The target is a lactamase from bacteria, possibly one domain of the full protein; enzymes of this name are best known for breaking down beta-lactam antibiotics. Every structure, contact and outcome below is a structure prediction model's opinion of the interface, computed and never measured at the bench.

Target sequence: MEITYLGHSSFRIKGKKNIVVTDPYGDEVGFKMPRVTADIVTISHQHHDHNNITAIRGTTKRKDPFIVDGPGEYEIGDVSIFGIASYHHKSSGGKRGENTIYLISFDGLRLAHLGDLGQKLNEAQLEQLNGVDILFTPVGGTFTIDDNEAVEVIGQIEPRIIIPMHYLAPGMKKDFGIKITVNDFLKAIGEEGNKTKDRLIVSKDKLPPEREIVVLKRKS

The site is a stretch of strand with loops beside it. Its strand residues are F66, I67, E73, Y74, E75, I76, S80 and F82; its loop residues are K17, K61, R62, K63, D64, P65 and G77. Two acids, E73 and E75, lie among greasy and aromatic neighbors, while the K61-R62-K63 run is strongly positive.

The binder is a 67-residue minibinder, and the model cannot yet say with confidence how it sits on the target. It is the first current lead.

Starting binder: MAKYFVYVEDDGNGKPAGPSDLEPEEYKLVETREEAREVKKKIKEETGKENVIVFKLTEEEEEELRR

Structure prediction before any mutation:
């Protein structure tokens, strides 16, 4: 499995048979969403910074990507996706939530993408997040959990690999409102001096024996 | 009361079918995730098709199908 960072909360997750792209973003972030191909696109919520599907083209297997845009259970080819509702406020009760946490499983790996998680996980959500190998977590604060809250959420889930996302980065517009950098997160979790990687190549049998923080460089 | 909606996506148009987008003969409704996975397995074995979509209905979608 190969994982590349497209910026903000968007990753391209390339398996043996299928490609998943998460939360494609619009120009309002301040840097450009790369044009890439995918079989499946997940959308954690309906904001312009997480739902720019026009940047994503289909593969040789399908004309357009399959769009997963809410809570539920989805199986597309060899990819299993479980969407977990996450509510910012009780005002959205009875409908699909304002944010969806995605469990994405293929090639023997379980990946969790927290989207714009706004608060620590409750017990019911945690029961559904057992056995997560790779966690994509927001760390930027303001409208999501901040760096310190992300450390707590990581402790709740106990993943093997952690990939921070949704943080202040060079080229991001100032009025976008995110203030916490990935270096602030690295300080909070005791990983100062962690170096960025261009991509993560991983398989189930090659998972690190202990927790690892992987900061990915945004593709341009 | 939640149910699972199972169908085959043939043309890859990129949007999930909802319960109102398909005729009853074009999908299966089952009560459990285990049943839905067995339907997927059977379709794949009998037809060789790999784009079998399993979708858990919300309570609202389930009620809409009963009306």

The first variant carries G12Y and G14M, both in the binder's loop between strand 1 and helix 1. With no trustworthy placement, what the two glycines touch is unknown. The variant is less likely to bind, by the model, so the current lead stays. The new side chains have no reliable contacts either. One plausible reason is bulk: two tiny residues become large ones in a loop that may need to stay slim.

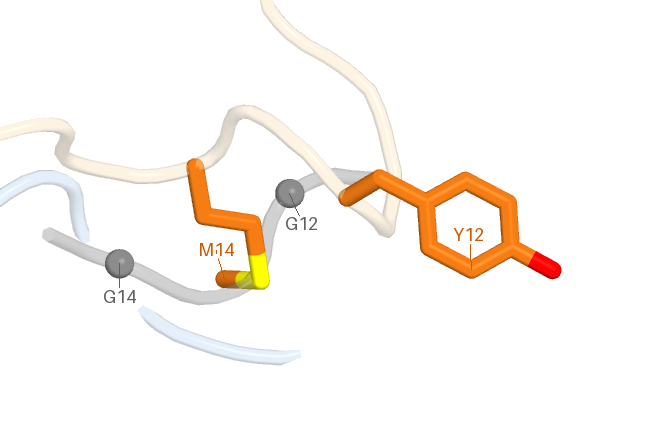
G12Y and G14M in close-up, old side chains gray and new ones orange, with the old binder laid onto the new pose and no target residue near enough to be drawn. Here and below, any dashes link polar atoms that lie close in one sampled model; the description keeps to bonds found in a majority of the models.

The next variant, again from the current lead, combines K40L in helix 1 with F55R and K56F in strand 3. The old contacts are still unreadable. By the model it is about as likely to bind as before, and the lead is kept. No dependable contacts emerge, so nothing here shows whether the three substitutions are each neutral or offset one another.

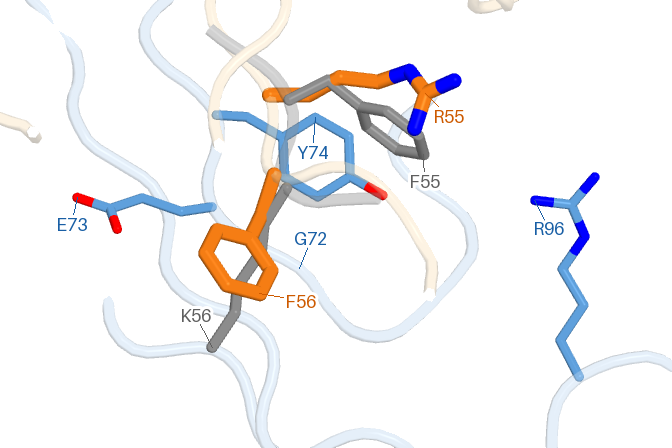
F55R and K56F in close-up, with target residues G72, E73, Y74 and R96.

Now E9V, E50R and T58K go in together, all in binder loops. The first two remove acids and the third adds a positive charge; what the old residues touch cannot be said. The variant is less likely to bind, by the model, and is set aside. The new residues have no clear partners. The shift toward positive charge may sit badly with the target's basic loop, but the contacts cannot confirm it.

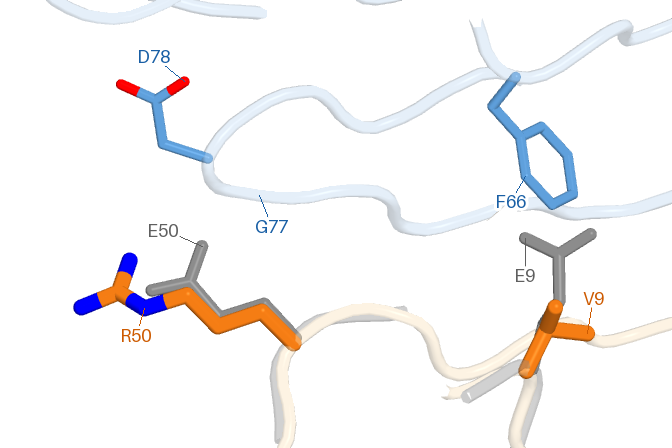
E9V and E50R in close-up, the old binder laid onto the new pose, with target residues F66, G77 and D78.

Position 9 is changed again, this time as E9Y, alongside K40L in helix 1 and E61T in helix 2. No old contact can be read. The model finds this variant less likely to bind, and the lead does not change. The placement remains unclear. All three substitutions remove a charge, which may cost attraction to a charged surface, though which one matters is open.

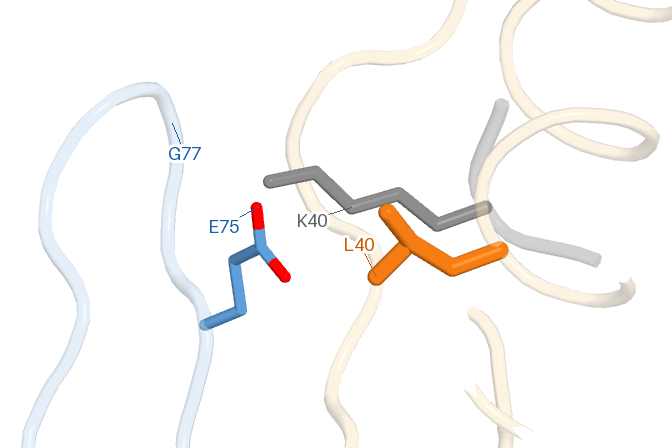
K40L in close-up, with target residues E75 and G77.

A single substitution follows: N13D, in the same binder loop as G12 and G14. It swaps a neutral side chain for an acid of nearly the same size, and N13's own contacts are unknown. The likelihood of binding is essentially unchanged, by the model, and N13 stays. No contact can be trusted, so the contacts offer no explanation beyond how small the change in shape is.

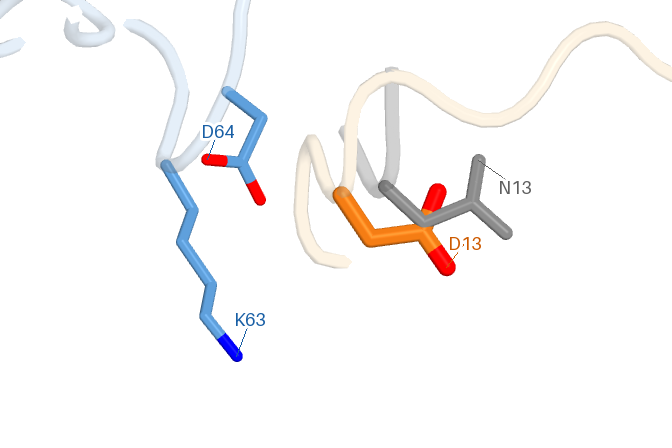
N13D in close-up, with target residues K63 and D64.

G14L is also made alone, replacing the loop glycine with a greasy, branched side chain. What G14 does at this stage cannot be read. The variant is less likely to bind, by the model, and the lead holds. L14 gains no reliable contact. Since nothing else changes, the loss belongs to this substitution, and the added bulk is the likeliest cause.

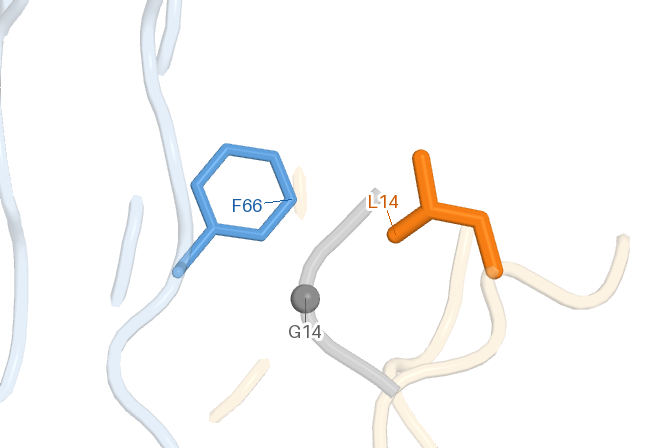
G14L in close-up, the old binder laid onto the new pose, with target residue F66.

V52I, another single substitution, lies in strand 3 of the binder and adds one carbon to a greasy side chain. V52 has no readable contact beforehand. This variant is more likely to bind, by the model, and becomes the current lead, so I52 is carried forward. A contact now appears: the backbone of I52 hydrogen-bonds with the backbone of the target's G77. Valine could make the same bond, so the gain may come from isoleucine filling space slightly better and steadying the strand.

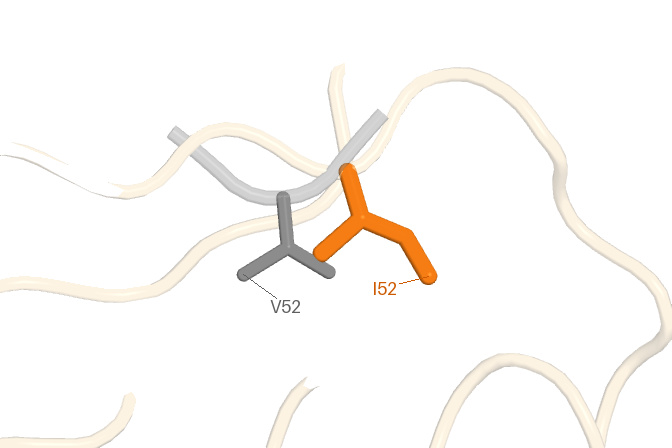
V52I in close-up, with no target residue near enough to be drawn.

From this lead, E9D and V54I are made together. E9, in a binder loop, forms a salt bridge with the target's R62. V54, in strand 3, pairs backbone to backbone with E75 and rests its side chain against it. The pair is more likely to bind, by the model, and both substitutions are carried forward. D9 keeps the salt bridge, and I54 keeps both its backbone pairing and its packing. The contact list therefore explains little; isoleucine's extra carbon may cover E75 a little better, but the gain cannot be divided.

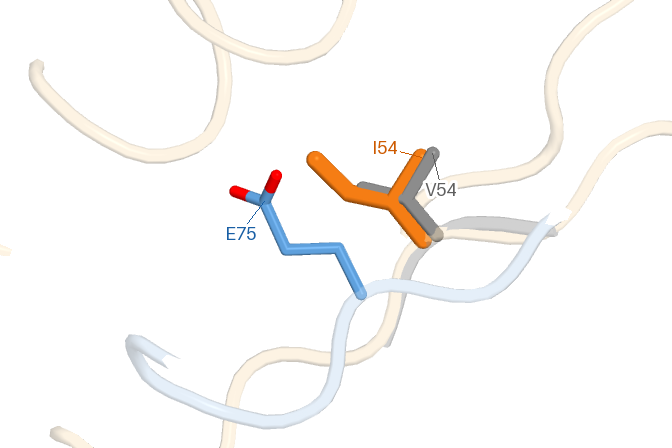
V54I in close-up, with target residue E75.

The next variant has G12K in the loop and V39L in helix 1. G12 pairs through its backbone with the target's K63 and D64, while V39 has no lasting contact with the target. The variant is much less likely to bind, by the model, and the lead stays. K12 only grazes R62, and L39 still touches nothing steadily. Elsewhere, R33 loses its salt bridge with E75, and I52 its bond with G77. Setting a lysine beside the target's own basic loop probably brings repulsion, although V39L cannot be cleared of blame.

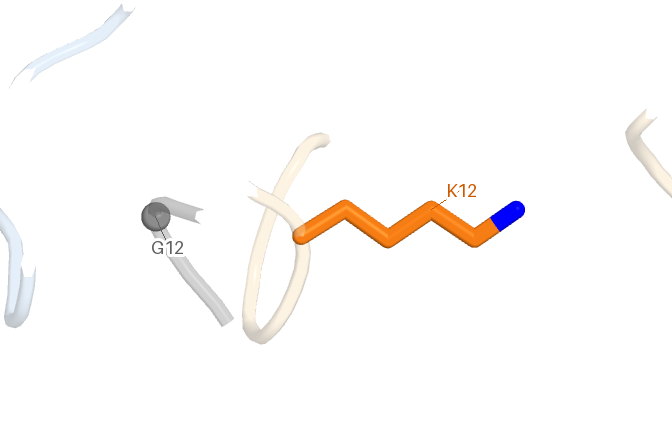
G12K in close-up, the old binder laid onto the new pose, with no target residue near enough to be drawn.

Three contact positions change at once in Y4R, G14D and I52Y. Y4, in strand 1, hydrogen-bonds to the target's E73 and packs against it; G14 pairs backbone to backbone with I67; I52 does the same with G77. By the model, the variant is much less likely to bind, and none of the three is kept. The placement itself is no longer certain, so no new contact can be named. Losing the small glycine and the mid-sized isoleucine may both matter, but the three effects cannot be separated.

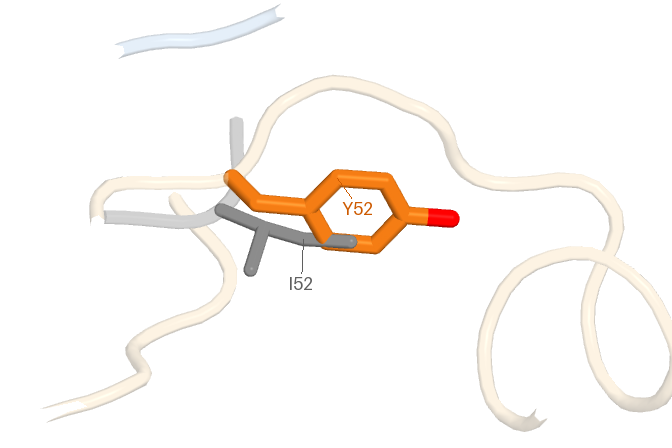
I52Y in close-up, with no target residue near enough to be drawn.

A2P, P16R and F55V come next. A2, near the binder's start, has no steady contact. P16, in the loop, lies against the target's F66, and F55, in strand 3, against Y74. The variant is more likely to bind, by the model, and all three substitutions join the current lead. P2 still touches nothing steadily, R16 still packs on F66, and V55 makes only light contact with E73 and Y74. Arginine's long chain can cover an aromatic ring while its charge stays in water, which may help, but the contacts do not show which substitution earns the gain.

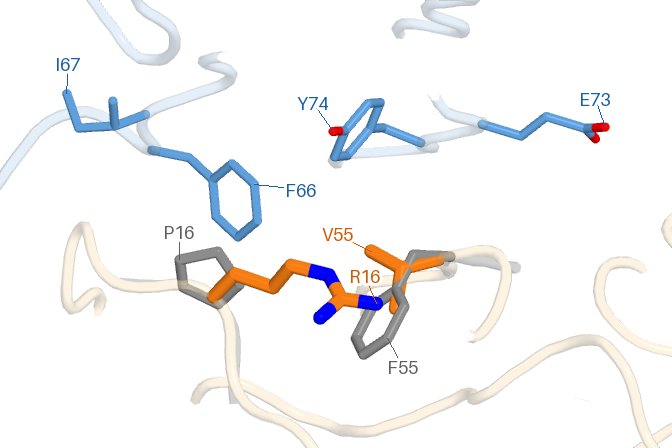
P16R and F55V in close-up, with target residues F66, I67, E73 and Y74.

Next come D11E in the loop and I54F in strand 3. D11 makes slight contact with the target's K63; I54 pairs with E75 through the backbone and packs on it. By the model this variant is more likely to bind, and it becomes the current lead with both substitutions in place. E11 still makes only slight contact with K63. F54 keeps the pairing and the packing, while R37 in helix 1 stops packing on E75. The larger, flat phenylalanine may cover the carbon part of E75's side chain more fully, though D11E could share the credit.

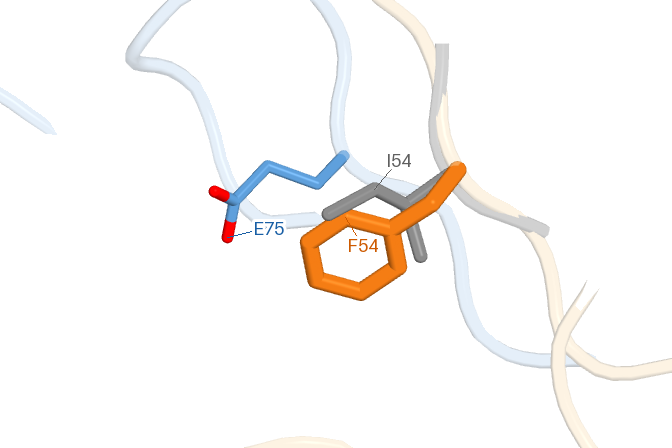
I54F in close-up, with target residue E75.

Position 54 is then turned back with F54I, together with N13D. F54 has the contacts just described, and N13 uses its backbone to hydrogen-bond to R62. The variant is less likely to bind, by the model, so F54 and N13 remain. I54 holds on to E75 in both ways and R37 packs there again, but D13 now only brushes D64, and I52 loses its bond with G77. An acid beside the acid D64 is a poor match, and the smaller side chain at 54 may also cost something; the pair does not say which weighs more.

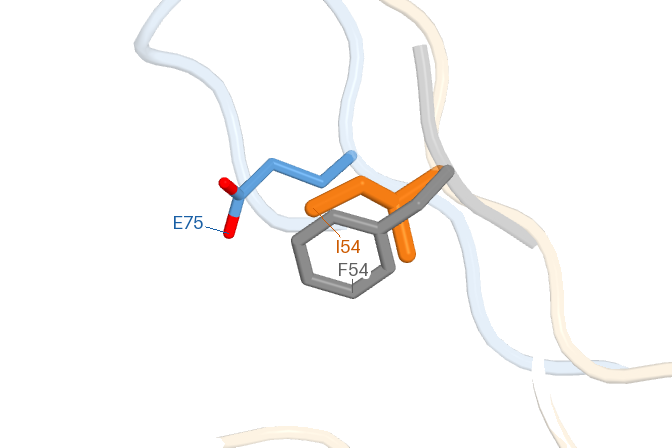
F54I in close-up, with target residue E75.

N13G is now paired with R33E. N13 has its backbone bond to R62. R33, in helix 1, makes salt bridges with E73 and E75, hydrogen-bonds to S80 and packs on F82. The result is much less likely to bind, by the model, and the lead is unchanged. E33 sits close to E73 with the same charge. The loop shifts its bonds: G13 pairs with D64 and G14 with P65, while K15 packs on D69 and forms a salt bridge with it. Y4 loses its packing on E73, and G12 its pairing with D64. Reversing the charge at 33, facing two acids, is the likeliest cause, though N13G changes too.

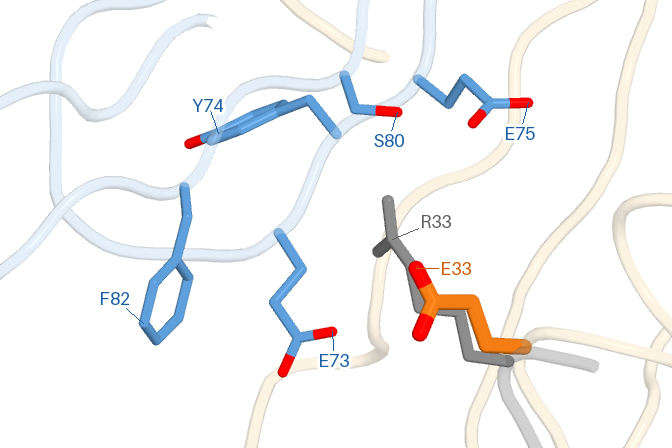
R33E in close-up, with target residues E73, Y74, E75, S80 and F82.

G14A and I53L are both modest changes. G14 pairs through its backbone with I67, and I53, in strand 3, packs on F66 and I76. The variant is less likely to bind, by the model, and is not adopted. A14 keeps the pairing and L53 the packing; N51 newly packs on R62, but G12 loses its pairing with D64. The direct contacts barely explain the result. Even one added carbon at 14 may disturb this tight loop.

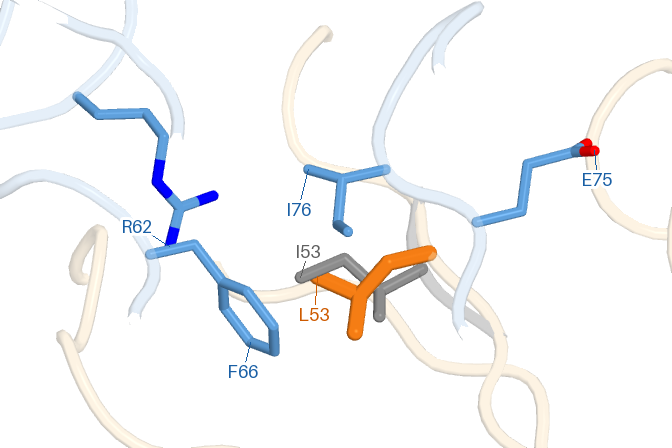
I53L in close-up, with target residues R62, F66, E75 and I76.

R33K and I53V follow. R33 holds E73, E75, S80 and F82, and I53 covers F66 and I76. This variant, too, is less likely to bind, by the model, and the lead stands. K33 keeps only the salt bridge with E73. V53 still packs on both its neighbors, and R37 packs on E75, but N13 and N51 lose their hydrogen bonds to R62 and R16 its packing on F66. Lysine keeps the charge but has a smaller charged group than arginine, which may be why it serves fewer partners.

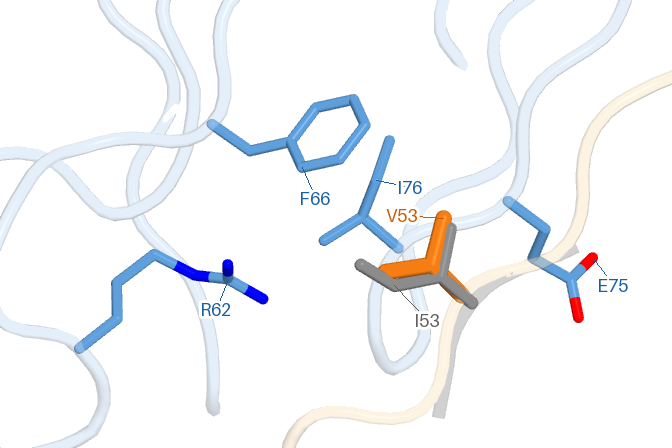
I53V in close-up, with target residues R62, F66, E75 and I76.

R33K returns with K40D, also in helix 1. K40 makes a salt bridge with E75, and its side chain hydrogen-bonds to the backbone of G77. The variant is much less likely to bind, by the model, and neither substitution is kept. K33 again holds only E73, D40 sits near E75 with a matching negative charge, and I52 loses its bond with G77. Repulsion between D40 and E75 probably adds to what R33K costs.

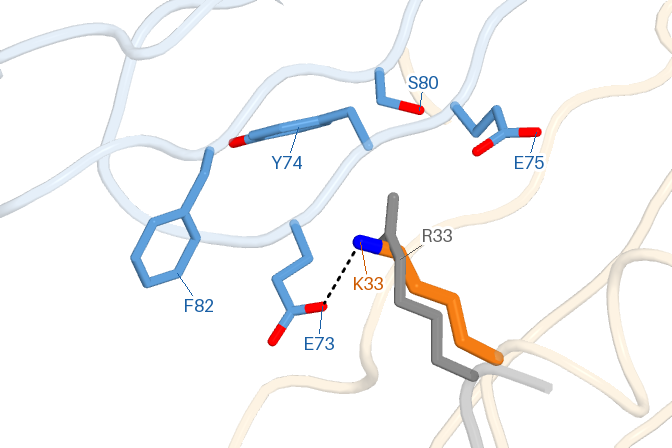
R33K in close-up, with target residues E73, Y74, E75, S80 and F82.

The overall best is therefore the variant that brought in D11E and I54F, on top of V52I, E9D, A2P, P16R and F55V. By the model it is far more likely to bind than the starting binder, and its placement is now confident.

Final binder: MPKYFVYVDDEGNGKRAGPSDLEPEEYKLVETREEAREVKKKIKEETGKENIIFVKLTEEEEEELRR

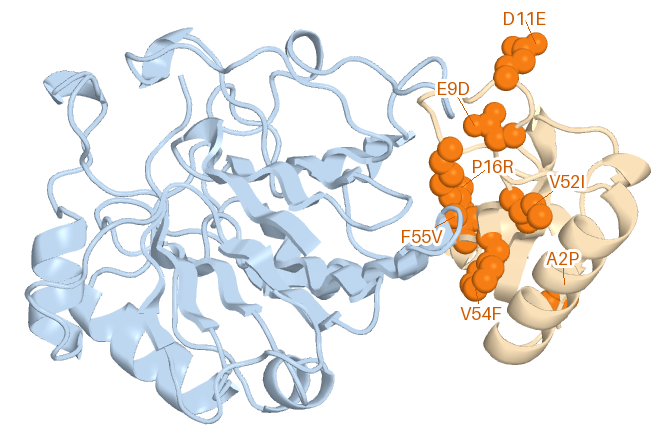
The whole final complex, target pale blue and binder pale orange, with the side chains that differ from the start shown as orange spheres.

What the predictions favor on this target is, first, positive charge from the binder's helix 1 toward E73 and E75. R33 is the busiest position: lysine there keeps one contact of several and glutamate meets like charge, and every variant with either falls behind, always in company. R37 and K40 also make salt bridges with E75. An acid at 40 looks unwise; leucine there gives mixed results, never tested alone.

Second, they favor a strand that pairs along E73, E75 and G77 through the backbones of K56, F54 and I52, with K56 also making a salt bridge with E73. Greasy side chains suit this strand: isoleucine at 52, which is better than valine when tested alone; isoleucine at 53, over F66 and I76; and phenylalanine at 54, though its support comes only from paired changes. Valine at 55 packs on Y74 in the final complex.

Third, they favor a slim loop along R62 to I67. G14 is the clearest case: leucine alone hurts, and alanine, methionine and aspartate all appear in weaker variants. G12 probably needs to stay small too, since tyrosine and lysine both coincide with losses. An acid at 9 suits R62, while R16 lies over F66.

What to avoid is acid facing E73 or E75, extra positive charge against K61 to K63, and bulk in the glycine loop. One blemish remains: the binder's K44 sits near the target's K17, like charge against like, and no variant has tested a change there.